Scientist: How does a small helical protein grip a surface that mixes acidic side chains with aromatic and other nonpolar ones? The target is a bacterial cysteine-rich CPCC domain-containing protein, and the design is a 73-residue minibinder.

Target: MNRKEAIKILSEHQSNLISDADKMNILLDFWYSYESEPEYLNEELMDYLNTHEFDDVEYYSEFFQPVVILGLVHKNSILNNNYLSKELSNVLLKKIEVFGDEIGRKIRCPCCDFYTLSGRLSYDICSICYWEGPGGDELSYSSVNHSTLPEYRNKFFINHDKAELEKYIFNKKADIF

Starting binder: MSVQVEAFLLLLRGVEEYQEAYNAARGGSPEPRRDFQPVLHQGFVRAEYENRDRDLSAEELAAAAVKELFLRL

Backbone model:
Amino acid sequence: MNRKEAIKILSEHQSNLISDADKMNILLDFWYSYESEPEYLNEELMDYLNTHEFDDVEYYSEFFQPVVILGLVHKNSILNNNYLSKELSNVLLKKIEVFGDEIGRKIRCPCCDFYTLSGRLSYDICSICYWEGPGGDELSYSSVNHSTLPEYRNKFFINHDKAELEKYIFNKKADIF
Amino acid sequence: MSVQVEAFLLLLRGVEEYQEAYNAARGGSPEPRRDFQPVLHQGFVRAEYENRDRDLSAEELAAAAVKELFLRL
């Protein structure tokens, strides 16, 4: 199974299992960071997001389901192919093997070294360790991160189990085409 | 409603007057929401993360997010 297709199927599945409260949290997280994704967001929905604030939404509506799916696609995009294979095999109740370039256009986070940054914004926030750009002098204190980079990195790895982090390790060499 | 959603709504209301003044200073653009709100959200995400091990109320989380917002302005 192609990686892009696998992430989409998993994200659509998850979107049908989570509560309206969880969907509202995804809408909050994505409302101000979405990008034009015409495969997921039609023009009517994109126009709504551009002309309204999150507080205009009093309760979850199926109108926003494509935004929830896209938010889940972004959350699942940091998972390696081996982990996606295991998850989809459990979801579909059959052996699924996921193939494709895991890295794509992502850049490594300077703190945790996982491929989590889009590279489009000078102030990207890593979705794993929450180190916030812009990139800077490694030794300088970062006010927005409340730390220097070496101190932040050390605290992150001390507080996380290696087994927990394996799902984020990418193969630098592309899998089979 | 989750504490996170409630806190963010409190944050939006609490900074409304500041947002109007900020936008007026920048030349009175009628679409300032797109320039300010991403920075506001970044401050909120930081506040959530820094306080993830604490049982903050929505009001306490919103107050923390205001402090984070001002570090980014």

Colleague: It has to cover the nonpolar patches while replacing the water that polar groups give up. All the structures and binding changes here are computed, not measured.

Scientist: Is mutating the binder with Val5Gln and Arg46Leu likely to strengthen binding?

Colleague: No, it probably weakens it greatly. Val5 sits against the target's Met24 and Phe54. Arg46 forms a salt bridge with target Glu132 and hydrogen bonds to Asn145, Tyr152 and the backbones of Tyr130 and Val144. Leucine cannot supply those bonds, but the variant has no reliable modelled placement, and either mutation could be responsible.

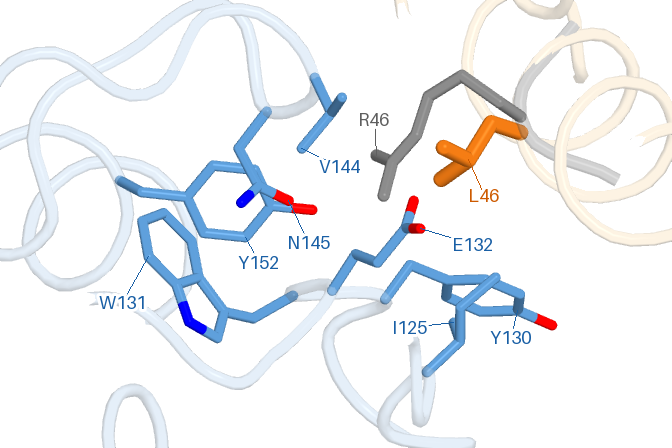
Arg46Leu, with the old side chain gray, the new one orange and target residues, including Glu132 and Asn145, blue. These views use one predicted model apiece and draw its polar contacts as dashes; the description keeps to bonds found in a majority of the models.

Scientist: Would Arg33Lys, Tyr49Ile and Glu68Gln strengthen the starting binder's grip?

Colleague: No, the predicted grip is far weaker. Position 33 loses only fleeting contacts and Ile49 still meets target Tyr130, but Gln68 lacks the glutamate's hydrogen bond to target His146. The binder also shifts and loses contacts elsewhere, which makes the cause hard to place.

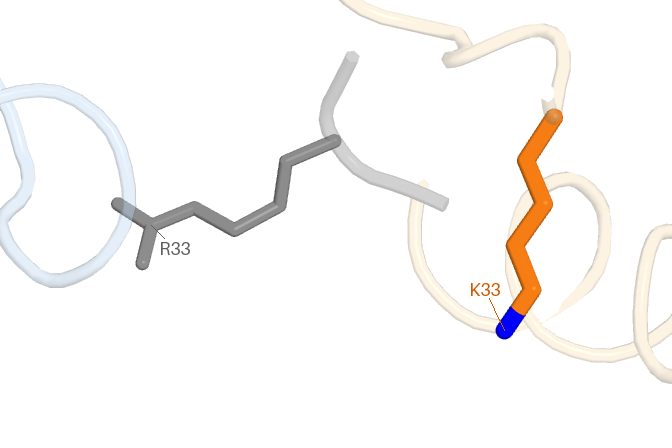
Arg33Lys, with the old binder laid onto the new pose and no target residue near enough to draw.

Scientist: True or false: a variant with Phe8Tyr and Tyr49Arg binds about as well as the start?

Colleague: False; it is predicted to bind worse. Tyr8 keeps the target's Leu28 and Tyr32 and adds Phe54. Arg49 stays against target Tyr130 and bonds to several of Arg46's partners, including Glu132, while Arg46 loses its bond to the Tyr130 backbone. The arginines may be competing.

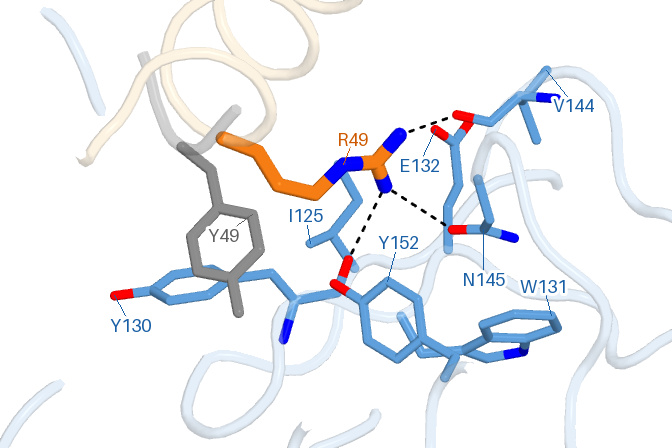
Tyr49Arg near target Tyr130, Glu132, Val144 and Asn145.

Scientist: What's the outcome of Leu12Arg, Gln37Met and Gln42Arg?

Colleague: A predicted improvement, making this the best design so far. Leu12 only grazes target Tyr32, whereas Arg12 bonds to the target's Phe54 backbone and pairs with Asp55, as binder Arg13 now does too. Position 37 stays against Tyr32. Arg42 remains beside target Tyr123 and Ile125, trading a hydrogen bond to the Tyr123 backbone for a salt bridge with Glu132. Matching the target's acids plausibly helps, though no mutation is isolated.

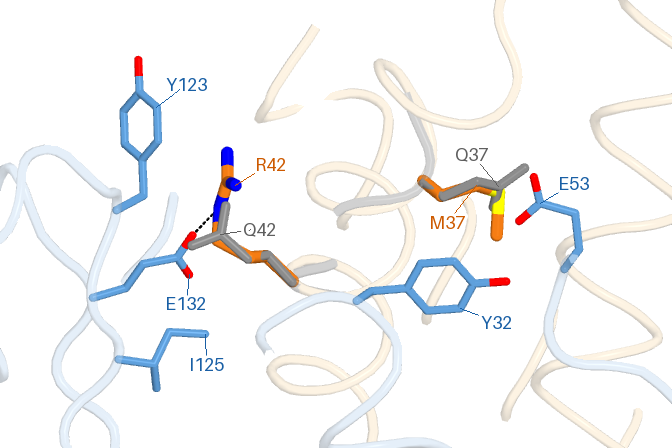
Gln42Arg and Gln37Met with target Tyr32, Tyr123, Ile125 and Glu132.

Scientist: Is adding Arg33His likely to strengthen binding?

Colleague: No, it is probably neutral, so Arg33 stays. The arginine only brushes target Glu53 and histidine finds no lasting partner, so little seems at stake.

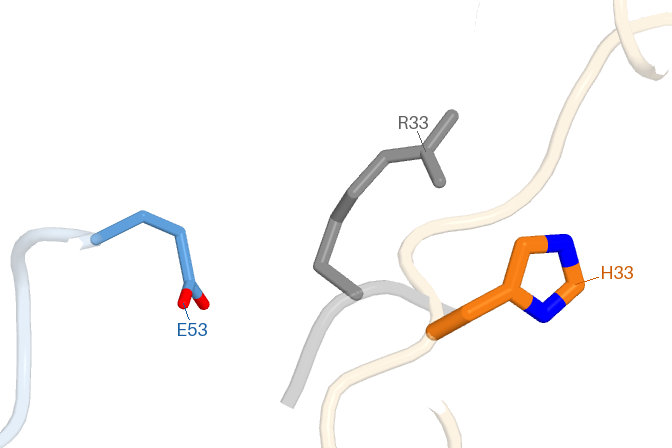
Arg33His with target Glu53.

Scientist: Would Gln4Ile, Glu68Arg and Leu71Ala tighten the grip?

Colleague: No, they are expected to loosen it. Ile4 meets target Asn25 more fully than glutamine does, Arg68 keeps the bond to target His146, and Ala71 sheds only marginal contacts. Elsewhere, binder Arg13 loses its salt bridge and Arg72 its bond to the target's Val144 backbone. A new positive charge one turn from Arg72 may unsettle it.

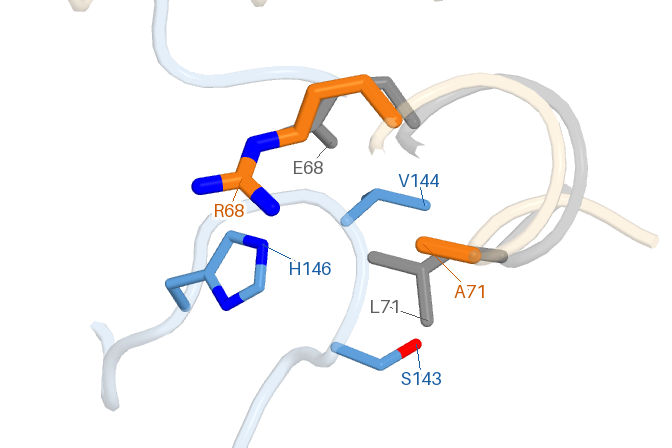
Glu68Arg and Leu71Ala with target Ser143, Val144 and His146.

Scientist: True or false: Gln4Tyr with Leu71Ala roughly equals the best design so far?

Colleague: False; predicted binding improves, and both are kept. Where glutamine hardly reaches the target, Tyr4 lies across its Asn25, Leu28 and Asp29 and hydrogen-bonds to Asp29. Binder His41 also bonds to that aspartate, and binder Glu48 no longer holds a like charge near it. Ala71 makes little contact, so the tyrosine seems the likelier contributor.

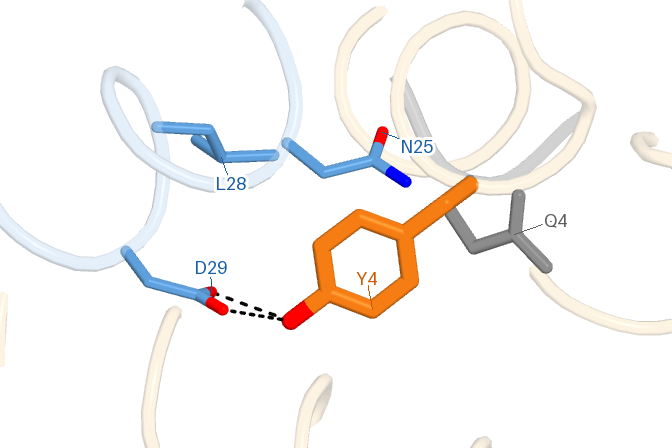
Gln4Tyr with target Asn25, Leu28 and Asp29.

Scientist: What does Glu48Thr do to binding?

Colleague: No meaningful shift is predicted, and Glu48 stays. Neither side chain holds a target contact in this design, so there is probably no repulsion left to relieve.

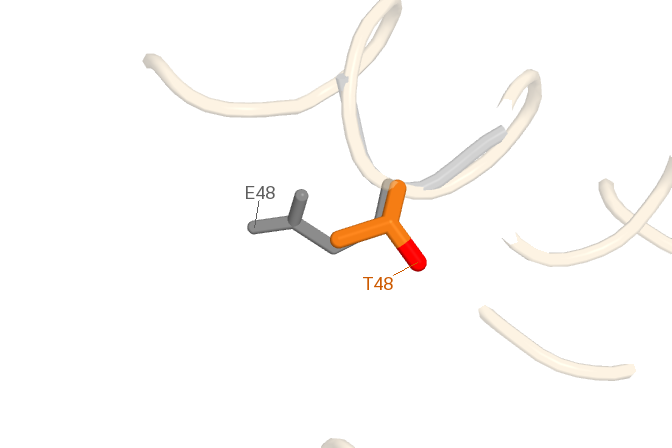
Glu48Thr, with no target residue close enough to draw.

Scientist: Are Phe8Leu, Arg33Val and Tyr49Val likely to strengthen binding?

Colleague: No, they probably weaken it greatly. Phe8 spans the target's Leu28, Tyr32 and Phe54, but leucine reaches only Leu28. Arg33, here modelled bonding to target Asn50 and the Trp31 and Leu49 backbones, gives way to a valine without a steady partner. Val49 still touches target Tyr130 but loses a bond to the Cys129 backbone. Shorter reach could matter at any of these positions.

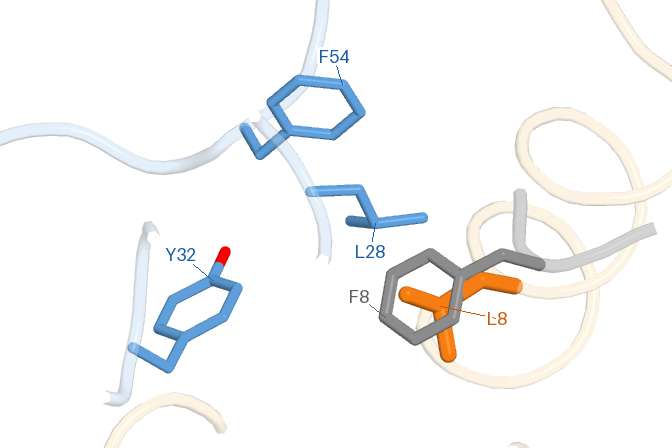
Phe8Leu with target Leu28, Tyr32 and Phe54.

Scientist: Would Tyr4Val strengthen the grip?

Colleague: No, it weakens the modelled grip. Valine merely skims target Asn25, giving up Leu28 and the hydrogen bond to Asp29. This lone mutation supports a role for Tyr4, presumably through its long ring and hydroxyl.

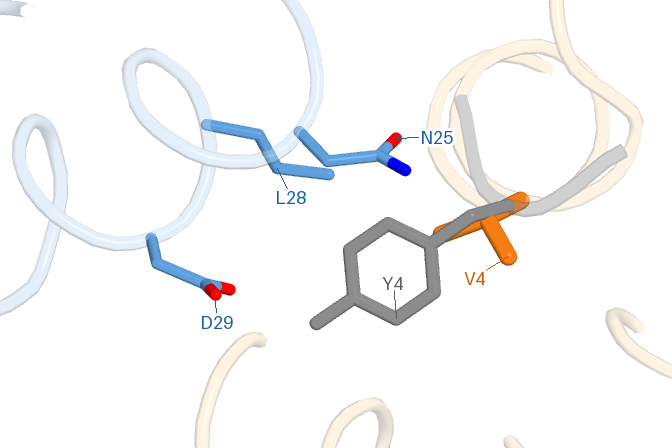
Tyr4Val with target Asn25, Leu28 and Asp29.

Scientist: True or false: Pro38Ala leaves binding about the same?

Colleague: False; the variant is predicted to bind better and is carried forward. Both residues only graze target Tyr32, so local contacts don't explain it. Alanine suits a helix better than proline and may let the second helix settle differently. Farther off, binder Ala71 gains a backbone hydrogen bond to target Ser143.

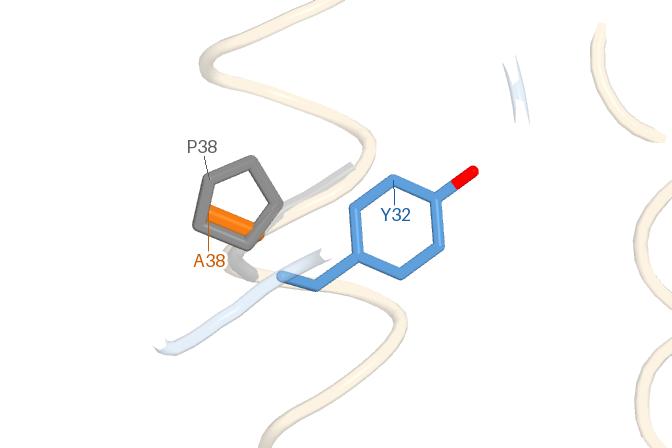
Pro38Ala with target Tyr32.

Scientist: What's the outcome of Leu9Arg, Arg12Leu and Met37Leu?

Colleague: No real change in computed binding, so none is kept. Leu9 rests on the target's Phe54, Asp55 and Asp56. Arg9 instead bonds to the target's Val57 and Glu58 backbones and takes over the Asp55 salt bridge that position 12 loses. Leu37, like methionine, lies against target Tyr32. Relocating the charge may be an even trade.

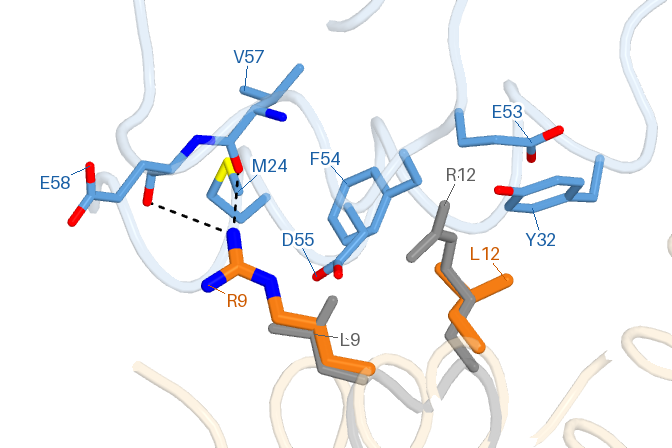
Leu9Arg and Arg12Leu with target Phe54, Asp55, Val57 and Glu58.

Scientist: Are Leu9Met, Arg34Pro and Arg72Ala likely to improve binding?

Colleague: No, they probably weaken it sharply. Met9 keeps leucine's partners, but Ala72 loses the salt bridge to target Glu132 and most contact with Val144. Arg34 has only faint contacts to lose, though proline could disturb its helix. Either effect might explain the drop.

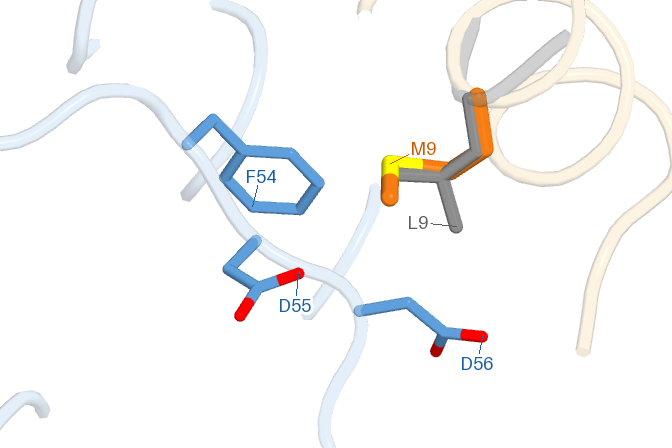
Leu9Met with target Phe54, Asp55 and Asp56.

Scientist: Would Arg34Ser and Arg42Gln give a firmer grip?

Colleague: No, a weaker one is predicted. Ser34 loses light contact with target Leu49 and Asn50. Gln42 hydrogen-bonds to the target's Glu132 and Tyr123 backbone, but cannot form arginine's salt bridge, suggesting that charge matters here.

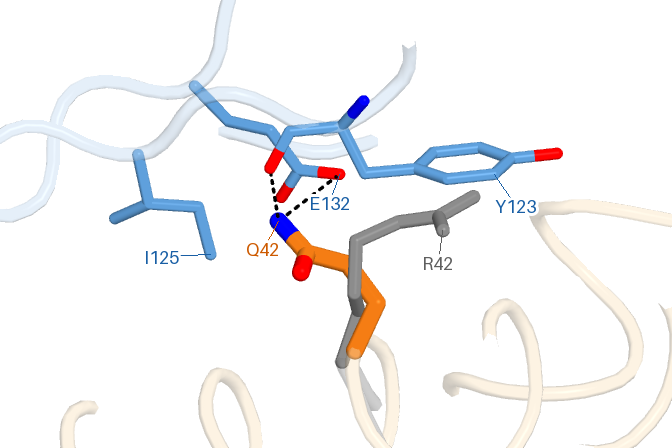
Arg42Gln with target Tyr123, Ile125 and Glu132.

Scientist: True or false: Arg42Gln with Glu68Arg matches the best design so far?

Colleague: False; it is expected to bind worse. Arg68 leaves target His146 for Glu132 and the Val144 backbone, while position 42 and binder Arg46 both lose their Glu132 salt bridges. An arginine arriving from elsewhere apparently doesn't make up for them.

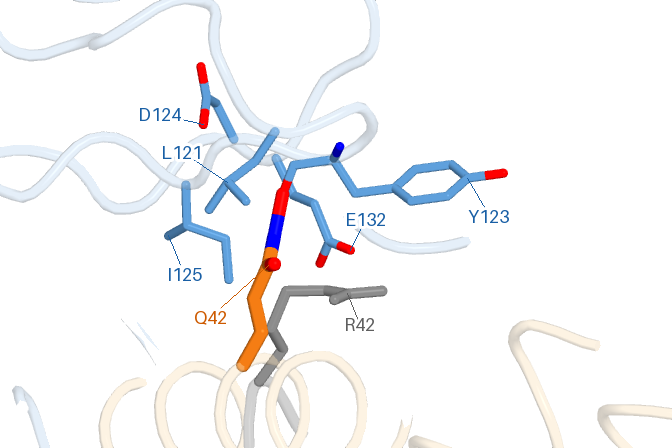
Arg42Gln with target Leu121, Tyr123, Asp124, Ile125 and Glu132.

Scientist: Which design is best overall?

Colleague: The one carrying Gln4Tyr, Leu12Arg, Gln37Met, Pro38Ala, Gln42Arg and Leu71Ala. It is predicted to bind far better than the start, with a confidently modelled interface.

Final binder: MSVYVEAFLLLRRGVEEYQEAYNAARGGSPEPRRDFMAVLHRGFVRAEYENRDRDLSAEELAAAAVKELFARL

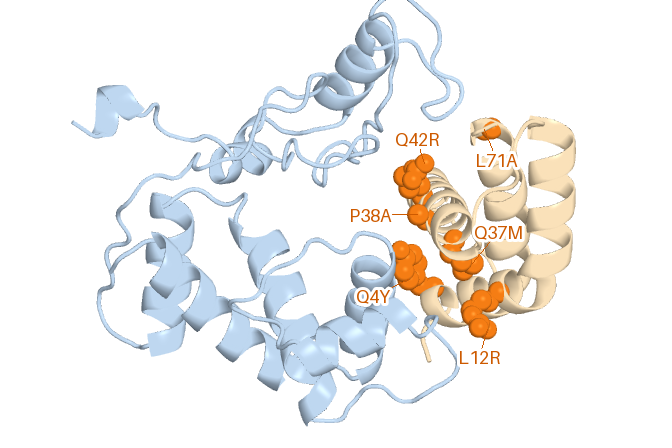
The final complex, with the target pale blue, the binder pale orange and side chains that differ from the start as orange spheres.

Scientist: So what does this target want from a binder?

Colleague: On the binder's first helix, the predictions favor Tyr4 reaching target Asp29, nonpolar Val5 and aromatic Phe8 covering the patch around target Leu28 and Phe54, and an arginine facing target Asp55 from position 12 or 9. Farther along, they favor methionine or leucine at 37, alanine over proline at 38, and Tyr49 against target Tyr130. They also favor Arg42, Arg46 and Arg72 around target Glu132, with Glu68 at target His146.

Variants that remove those three arginines, add others at 49 or 68, or shrink the aromatic side chains fare worse. Of these preferences, only Tyr4 and Ala38 rest on single mutations; the others are inferred from combined changes.